# A nanobody against a DUF3244 domain

A phenylalanine flanked by two glutamates marked this site, placing an aromatic ring and negative charge together on one β-strand. The target was a DUF3244 domain-containing protein from Bacillota. Every structure and binding outcome here came from a model, and none was measured.

Target sequence: MKKLGFACILCFSLALLNACGNATFNGSSTGNDTQFIMEYSILNTSDHRAMPLKTGDVIDTTVVSDDGSVDIQVENSEGEQIYSETDVPTSEFEIVISQDDTYTFTVTGHRAKGSVSFVNR

Starting nanobody: QVQLQESGGGLVQSGGSLRLSCAASRNISEALAMGWYRQAPGNQRELVASITSGGITNYVDSVKGRFTISRDIAENTVYLQMNSLNPEDTAVYYCKGEWLSGTVIVGYWGKGTQVTVSS

Computed backbone of the complex, before any changes:
């Protein structure tokens, strides 16, 4: 869903239009049932993706944090946060799934520059 | 969030020895397991050696008797002593540590250190 409507399109052109103060997302957000990948020159909002996963699935996670900060949350279908970290540094880690469920991966940026990748191996 | 830093790689002649070190930002006594993996060009990353919280070690067959994994809790560092090296041991070596984070196991990777064994 595009939250940056017509107001953000005009941010650079007219200083008198104050419908958009800062860009909230400039980059790409792609994914399917087995991966969720974001790359951004700025991320100042949240994006998410649901992935159906099974016990024993290993989610390879790669974070590049070049500027600002990024938070990561993973929730099961009941809203329980099975993983939650703020200001995640450039790193590589695995999240091991312990129950069959559909999980929502949420990436929240604070003027972030970089990338985040979740891949079910 | 846990960070792991490998060191001790380099170029060594066949038959030589190297000791790899892995410094961790989280207490390794809390880790469920620590391990060393390696990846040669064109190959998958493979387990080399592991050590559990209880001190139980495991090795891939190709390194048994030549490599020893150990840890120093006071220095918060895991080691891989590599003896009798041969060219087939050439790879990037990665440290991995597994910790419980909330209700899940999270495995963290180091950035790797190159080991090159010349004939």
């Amino acid at each position: 869903m595009k939250k940056l409507g017509f107001a953000c399109i005009l941010c650079f052109s007219l200083a008198l239009l104050n419908a958009c103060g800062n860009a909230t997302f400039n980059g790409s957000s792609t994914g399917n049932d087995t991966q969720f990948i974001m790359e951004y020159s700025i991320l100042n909002t949240s994006d998410h993706r649901a992935m159906p996963l099974k016990t024993g699935d290993v989610i390879d996670t790669t974070v590049v944090s070049d500027d600002g900060s990024v938070d990561i949350q993973v929730e099961n279908s009941e809203g329980e946060q099975i993983y939650s970290e703020t200001d995640v540094p450039t790193s590589e880690f695995e999240i091991v799934i312990s129950q069959d469920d559909t999980y929502t991966f949420t990436v929240t940026g604070h003027r972030a520059k970089g990338s985040v990748s979740f891949v079910n191996r | 969030q846990v960070q792991l830093q490998e060191s001790g790689g380099g170029l060594v002649q066949s038959g030589g020895s190297l000791r790899l070190s892995c410094a961790a930002s989280r207490n390794i006594s809390e880790a469920l397991a620590m391990g060393w993996y390696r990846q040669a060009p064109g190959n998958q990353r493979e387990l080399v050696a592991s050590i559990t919280s209880g001190g139980i070690t495991n090795y891939v067959d190709s390194v048994k008797g030549r490599f020893t994994i150990s840890r120093d809790i006071a220095e918060n560092t895991v080691y891989l002593q590599m003896n009798s090296l041969n060219p087939e041991d050439t790879a990037v070596y990665y440290c991995k540590g597994e910790w419980l984070s909330g209700t899940v196991i999270v495995g963290y990777w180091g950035k790797g250190t190159q080991v090159t064994v010349s004939s």

Residues were numbered sequentially along each chain, without an antibody numbering scheme. In the starting model, binder I105 and G107 in CDR3 and the framework residue W109 paired backbone to backbone with target V96, E94 and E92, respectively. Binder R45 formed a salt bridge with target E92, and binder K96 with target E94. Binder Q1, V106 and Y108 gathered around target F93.

## 1. G107A

Seemingly, the G107A variant's predicted affinity was far lower than that of the starting design. Binder G107 had hydrogen-bonded through its backbone to target E94, and with alanine the model could not place the nanobody reliably. Glycine fits spaces and backbone angles that other residues cannot, so even a methyl group may have disturbed the pairing.

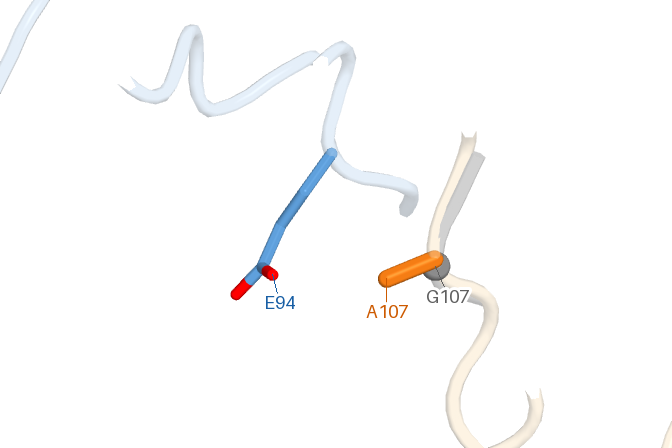
G107A near target E94, with the old side chain in gray, the new one in orange and target residues in blue. In every panel, a dashed line is a polar contact in that particular model; some don't hold up in repeat predictions, and the text doesn't count them.

## 2. Y108F

Y108F against the best design so far: predicted to bind worse. The binder's CDR3 tyrosine had rested against target F93, while the variant had no dependable binding arrangement. Only a hydroxyl was removed, and the original ring contact did not explain why that mattered.

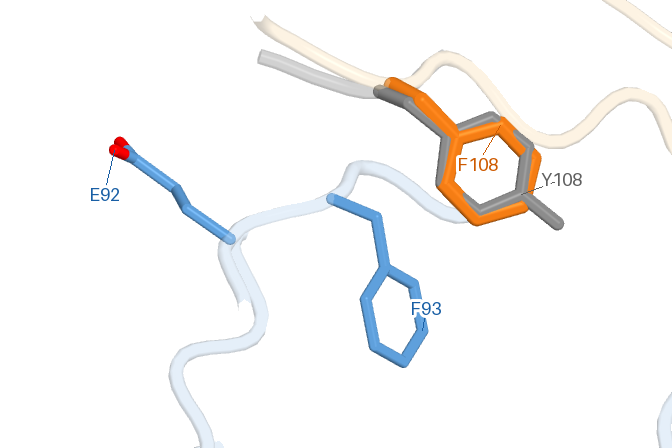
Y108F with target E92 and F93.

## 3. S101E

What S101E did, basically, was reduce predicted binding. Binder S101, in CDR3, had only grazed target I82, Y83 and E85, and the glutamate variant's placement was uncertain. Repulsion from target E85 was conceivable, though no reliable structure supported it.

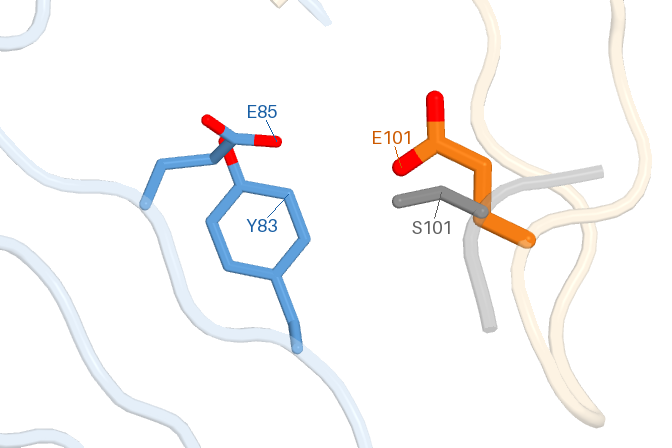
S101E with target Y83 and E85.

## 4. G107E

The G107E variant's computed affinity fell far below that of the best design so far. Glycine's backbone bond to target E94 gave way to an unresolved binding mode. Glutamate brought negative charge toward an acidic strand, but neutral alanine had also fared badly, suggesting that having a side chain at all was the difficulty.

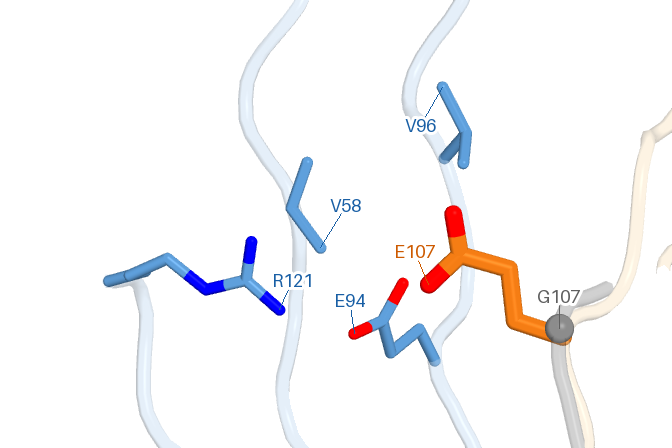
G107E laid onto the earlier design's pose, with target V58, E94, V96 and R121.

## 5. S101D

S101D against the best design so far: weaker in the prediction. Serine's light contact with target I82, Y83 and E85 was again replaced by a complex the model could not settle. Shortening the acidic side chain did not make it a suitable substitute.

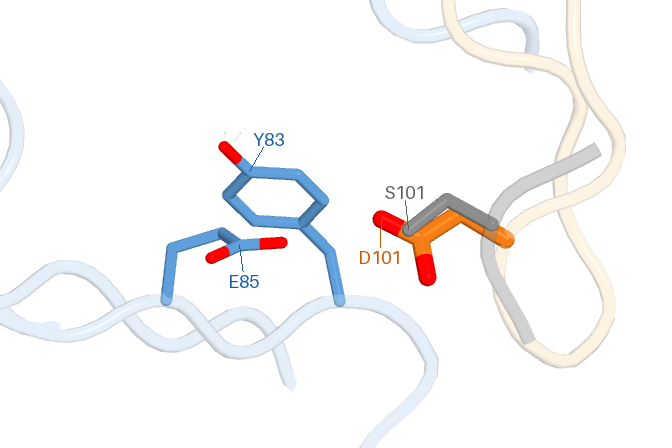
S101D with target Y83 and E85.

## 6. V106P

What V106P did was cut predicted binding sharply. Binder V106 had nestled against target Y83 and F93, and proline left no trustworthy docking. Valine suits both β-strands and aromatic neighbours. Proline lacks a backbone NH and restricts the chain, so it probably distorted this stretch of CDR3.

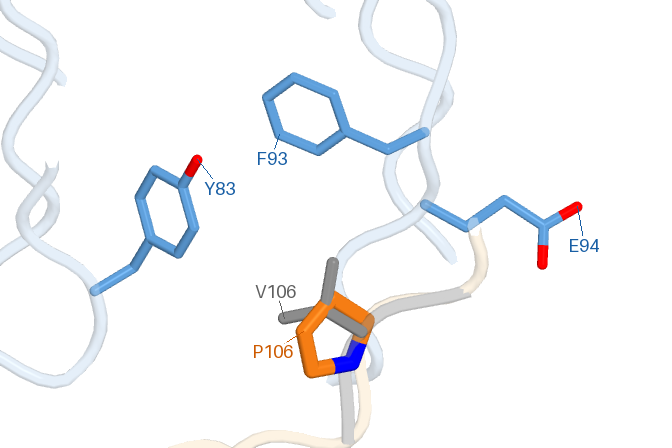
V106P laid onto the earlier design's pose, with target Y83, F93 and E94.

## 7. S101G

For S101G, modelled affinity was far lower than for the best design so far. Serine had only brushed the target, yet its removal left the nanobody without a convincing placement. Since glycine is uncharged, repulsion could not account for all the results here. Serine may instead have helped hold the loop's shape.

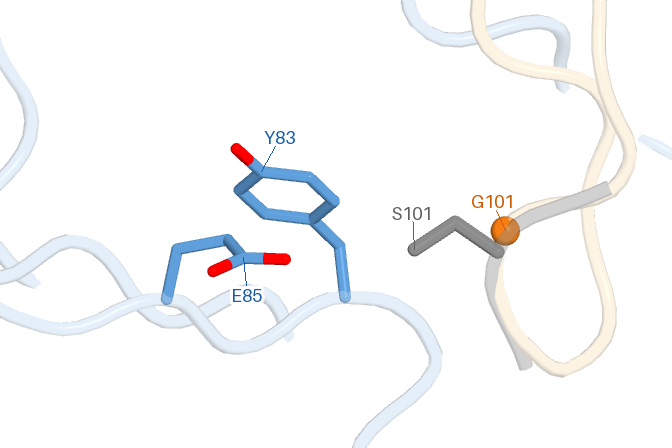
S101G with target Y83 and E85.

## 8. T52D

T52D against the best design so far: predicted to bind better. At this binder position in CDR2, neither threonine nor aspartate kept a steady contact with the target, so the contacts did not explain the gain. T52D was carried forward.

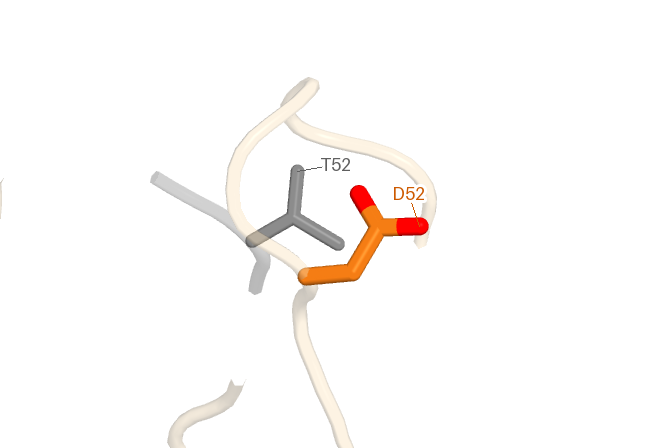
T52D, with no target residue close enough to be drawn.

## 9. K96Y

The effect of K96Y was to weaken predicted binding relative to the T52D design. Binder K96, at the base of CDR3, had formed a salt bridge with target E94, whereas tyrosine offered that glutamate a hydrogen bond. A neutral donor was apparently a poorer partner for the carboxylate than a positive charge.

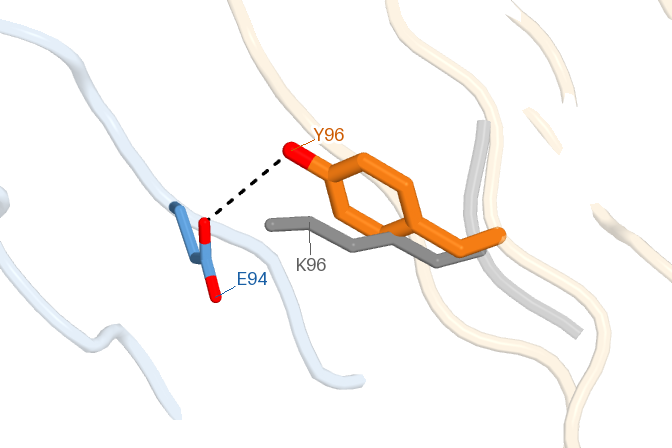
K96Y with target E94.

## 10. I105V

The I105V variant's expected affinity was higher than that of the best design so far. Like isoleucine, valine at this binder position paired its backbone with target V96 and leaned on that residue's side chain. The contacts were unchanged, but valine keeps the β-branching that favors strands and may have fitted more easily with one carbon fewer. I105V was kept alongside T52D.

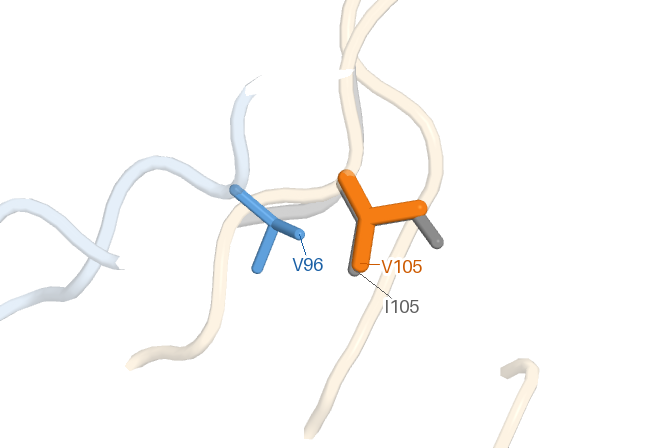
I105V with target V96.

## 11. Y108F

Y108F, this time against the design carrying T52D and I105V: predicted worse. The binder's phenylalanine lay against target F93 just as tyrosine had. Keeping the aromatic contact was therefore not enough, which pointed to some role for the hydroxyl.

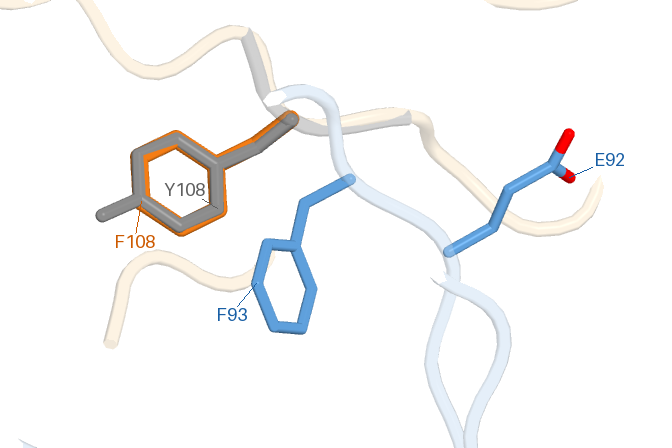
Y108F with target E92 and F93.

## 12. G107Y

What G107Y did was lower computed binding by a large margin. Tyrosine retained glycine's backbone bond to target E94 and added packing against target E94 and V96, but the salt bridge from binder K96 to target E94 disappeared. The ring seemingly crowded out an interaction worth more than those it supplied.

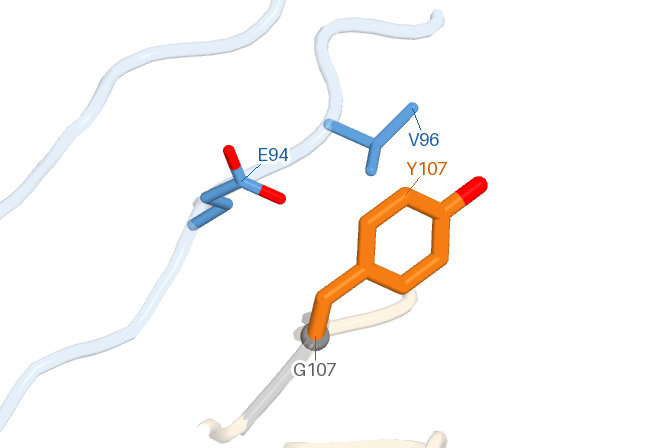
G107Y with target E94 and V96.

## 13. Y108S

The Y108S variant's predicted affinity was about the same as that of the best design so far, and tyrosine was retained. Serine merely skimmed target E92 and F93, giving up the ring packing, and binder Q1 lost its hydrogen bond to target Y83. The ring thus appeared dispensable. Serine and tyrosine share a hydroxyl that phenylalanine lacks, which might have mattered, although the contacts showed no target partner for it.

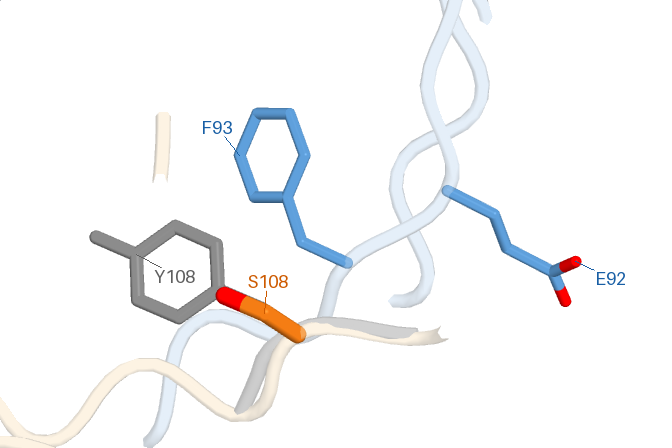
Y108S with target E92 and F93.

## 14. G107R

G107R against the best design so far: far worse in the model. Arginine kept the backbone bond to target E94, formed a salt bridge with it and pressed against target E94 and V96, but it also approached the like-charged target R121. Elsewhere, binder T103 gained a backbone hydrogen bond to target S98, and binder V104 reached target I95.

Meanwhile, binder R45 and K96 lost their salt bridges to target E92 and E94, and binder W109 no longer rested on target E92. Small, acidic, aromatic and basic replacements had all fared badly, consistent with too little room for any side chain here.

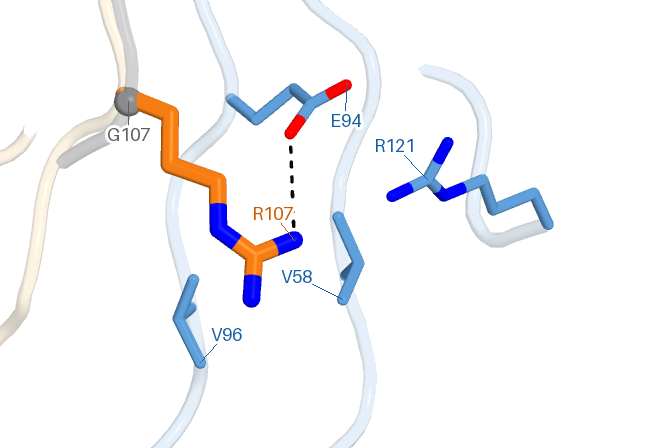
G107R with target V58, E94, V96 and R121.

## 15. V105F

What V105F did, basically, was weaken modelled binding. The binder's phenylalanine preserved valine's backbone bond and packing with target V96, so the contacts alone did not distinguish them. Valine had now outperformed both isoleucine and phenylalanine, suggesting that this position preferred a compact hydrophobic side chain.

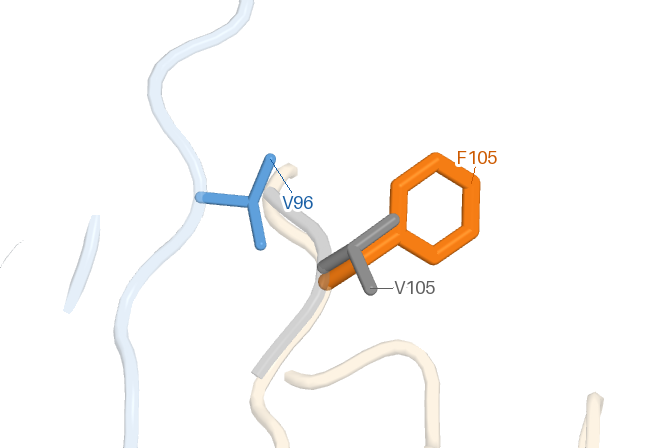
V105F with target V96.

## 16. G102K

Seemingly, the G102K variant's predicted affinity exceeded that of the best design so far. Binder G102, in CDR3, had made no lasting target contact, whereas lysine lay against target I82, as its long hydrocarbon stem is suited to do. Binder T103 gained a backbone hydrogen bond to target S98, and binder V104 added packing with target I95.

Those neighbouring contacts had also appeared with G107R, but here they came without losses along the strand, which plausibly explained the benefit. G102K was carried forward.

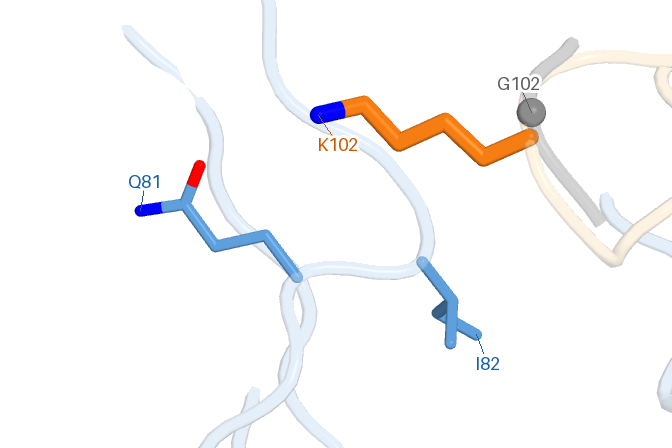
G102K with target Q81 and I82.

## The final design

The best design overall combined T52D, I105V and G102K. It was predicted to bind far better than the starting nanobody, and its interface was modelled with confidence.

Final sequence: QVQLQESGGGLVQSGGSLRLSCAASRNISEALAMGWYRQAPGNQRELVASIDSGGITNYVDSVKGRFTISRDIAENTVYLQMNSLNPEDTAVYYCKGEWLSKTVVVGYWGKGTQVTVSS

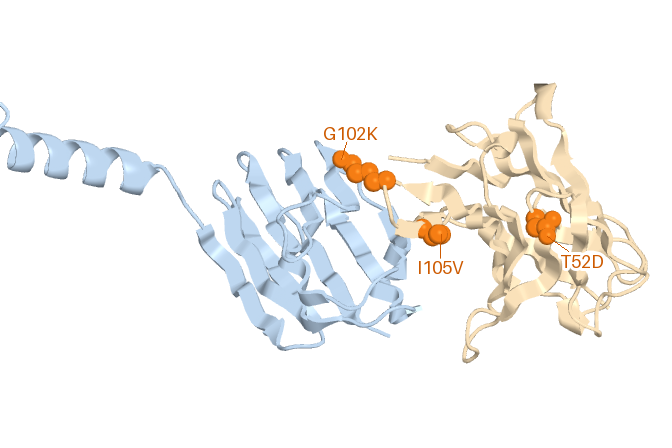
The whole final complex, with the target in pale blue, the binder in pale orange and the side chains that differ from the start as orange spheres.

## What this target wants from a binder

The predictions favored a binder strand paired with target E92, E94 and V96, through binder W109, G107 and V105. Position 107 called for glycine, position 105 for compact valine, and position 106 kept valine against target Y83 and F93. Positive charge suited the target's glutamates: binder K96 outperformed tyrosine opposite E94, while R45, never varied, paired with E92.

Around this core, the models favored lysine at binder position 102 against target I82, serine at 101, and tyrosine or serine at 108. They also preferred aspartate at 52, for no reason visible in the contacts. They disfavored every side chain tried at 107, proline at 106, phenylalanine at 105 or 108, and acidic residues or glycine at 101. Added contacts were not predicted to pay off when they came at the expense of the existing salt bridges.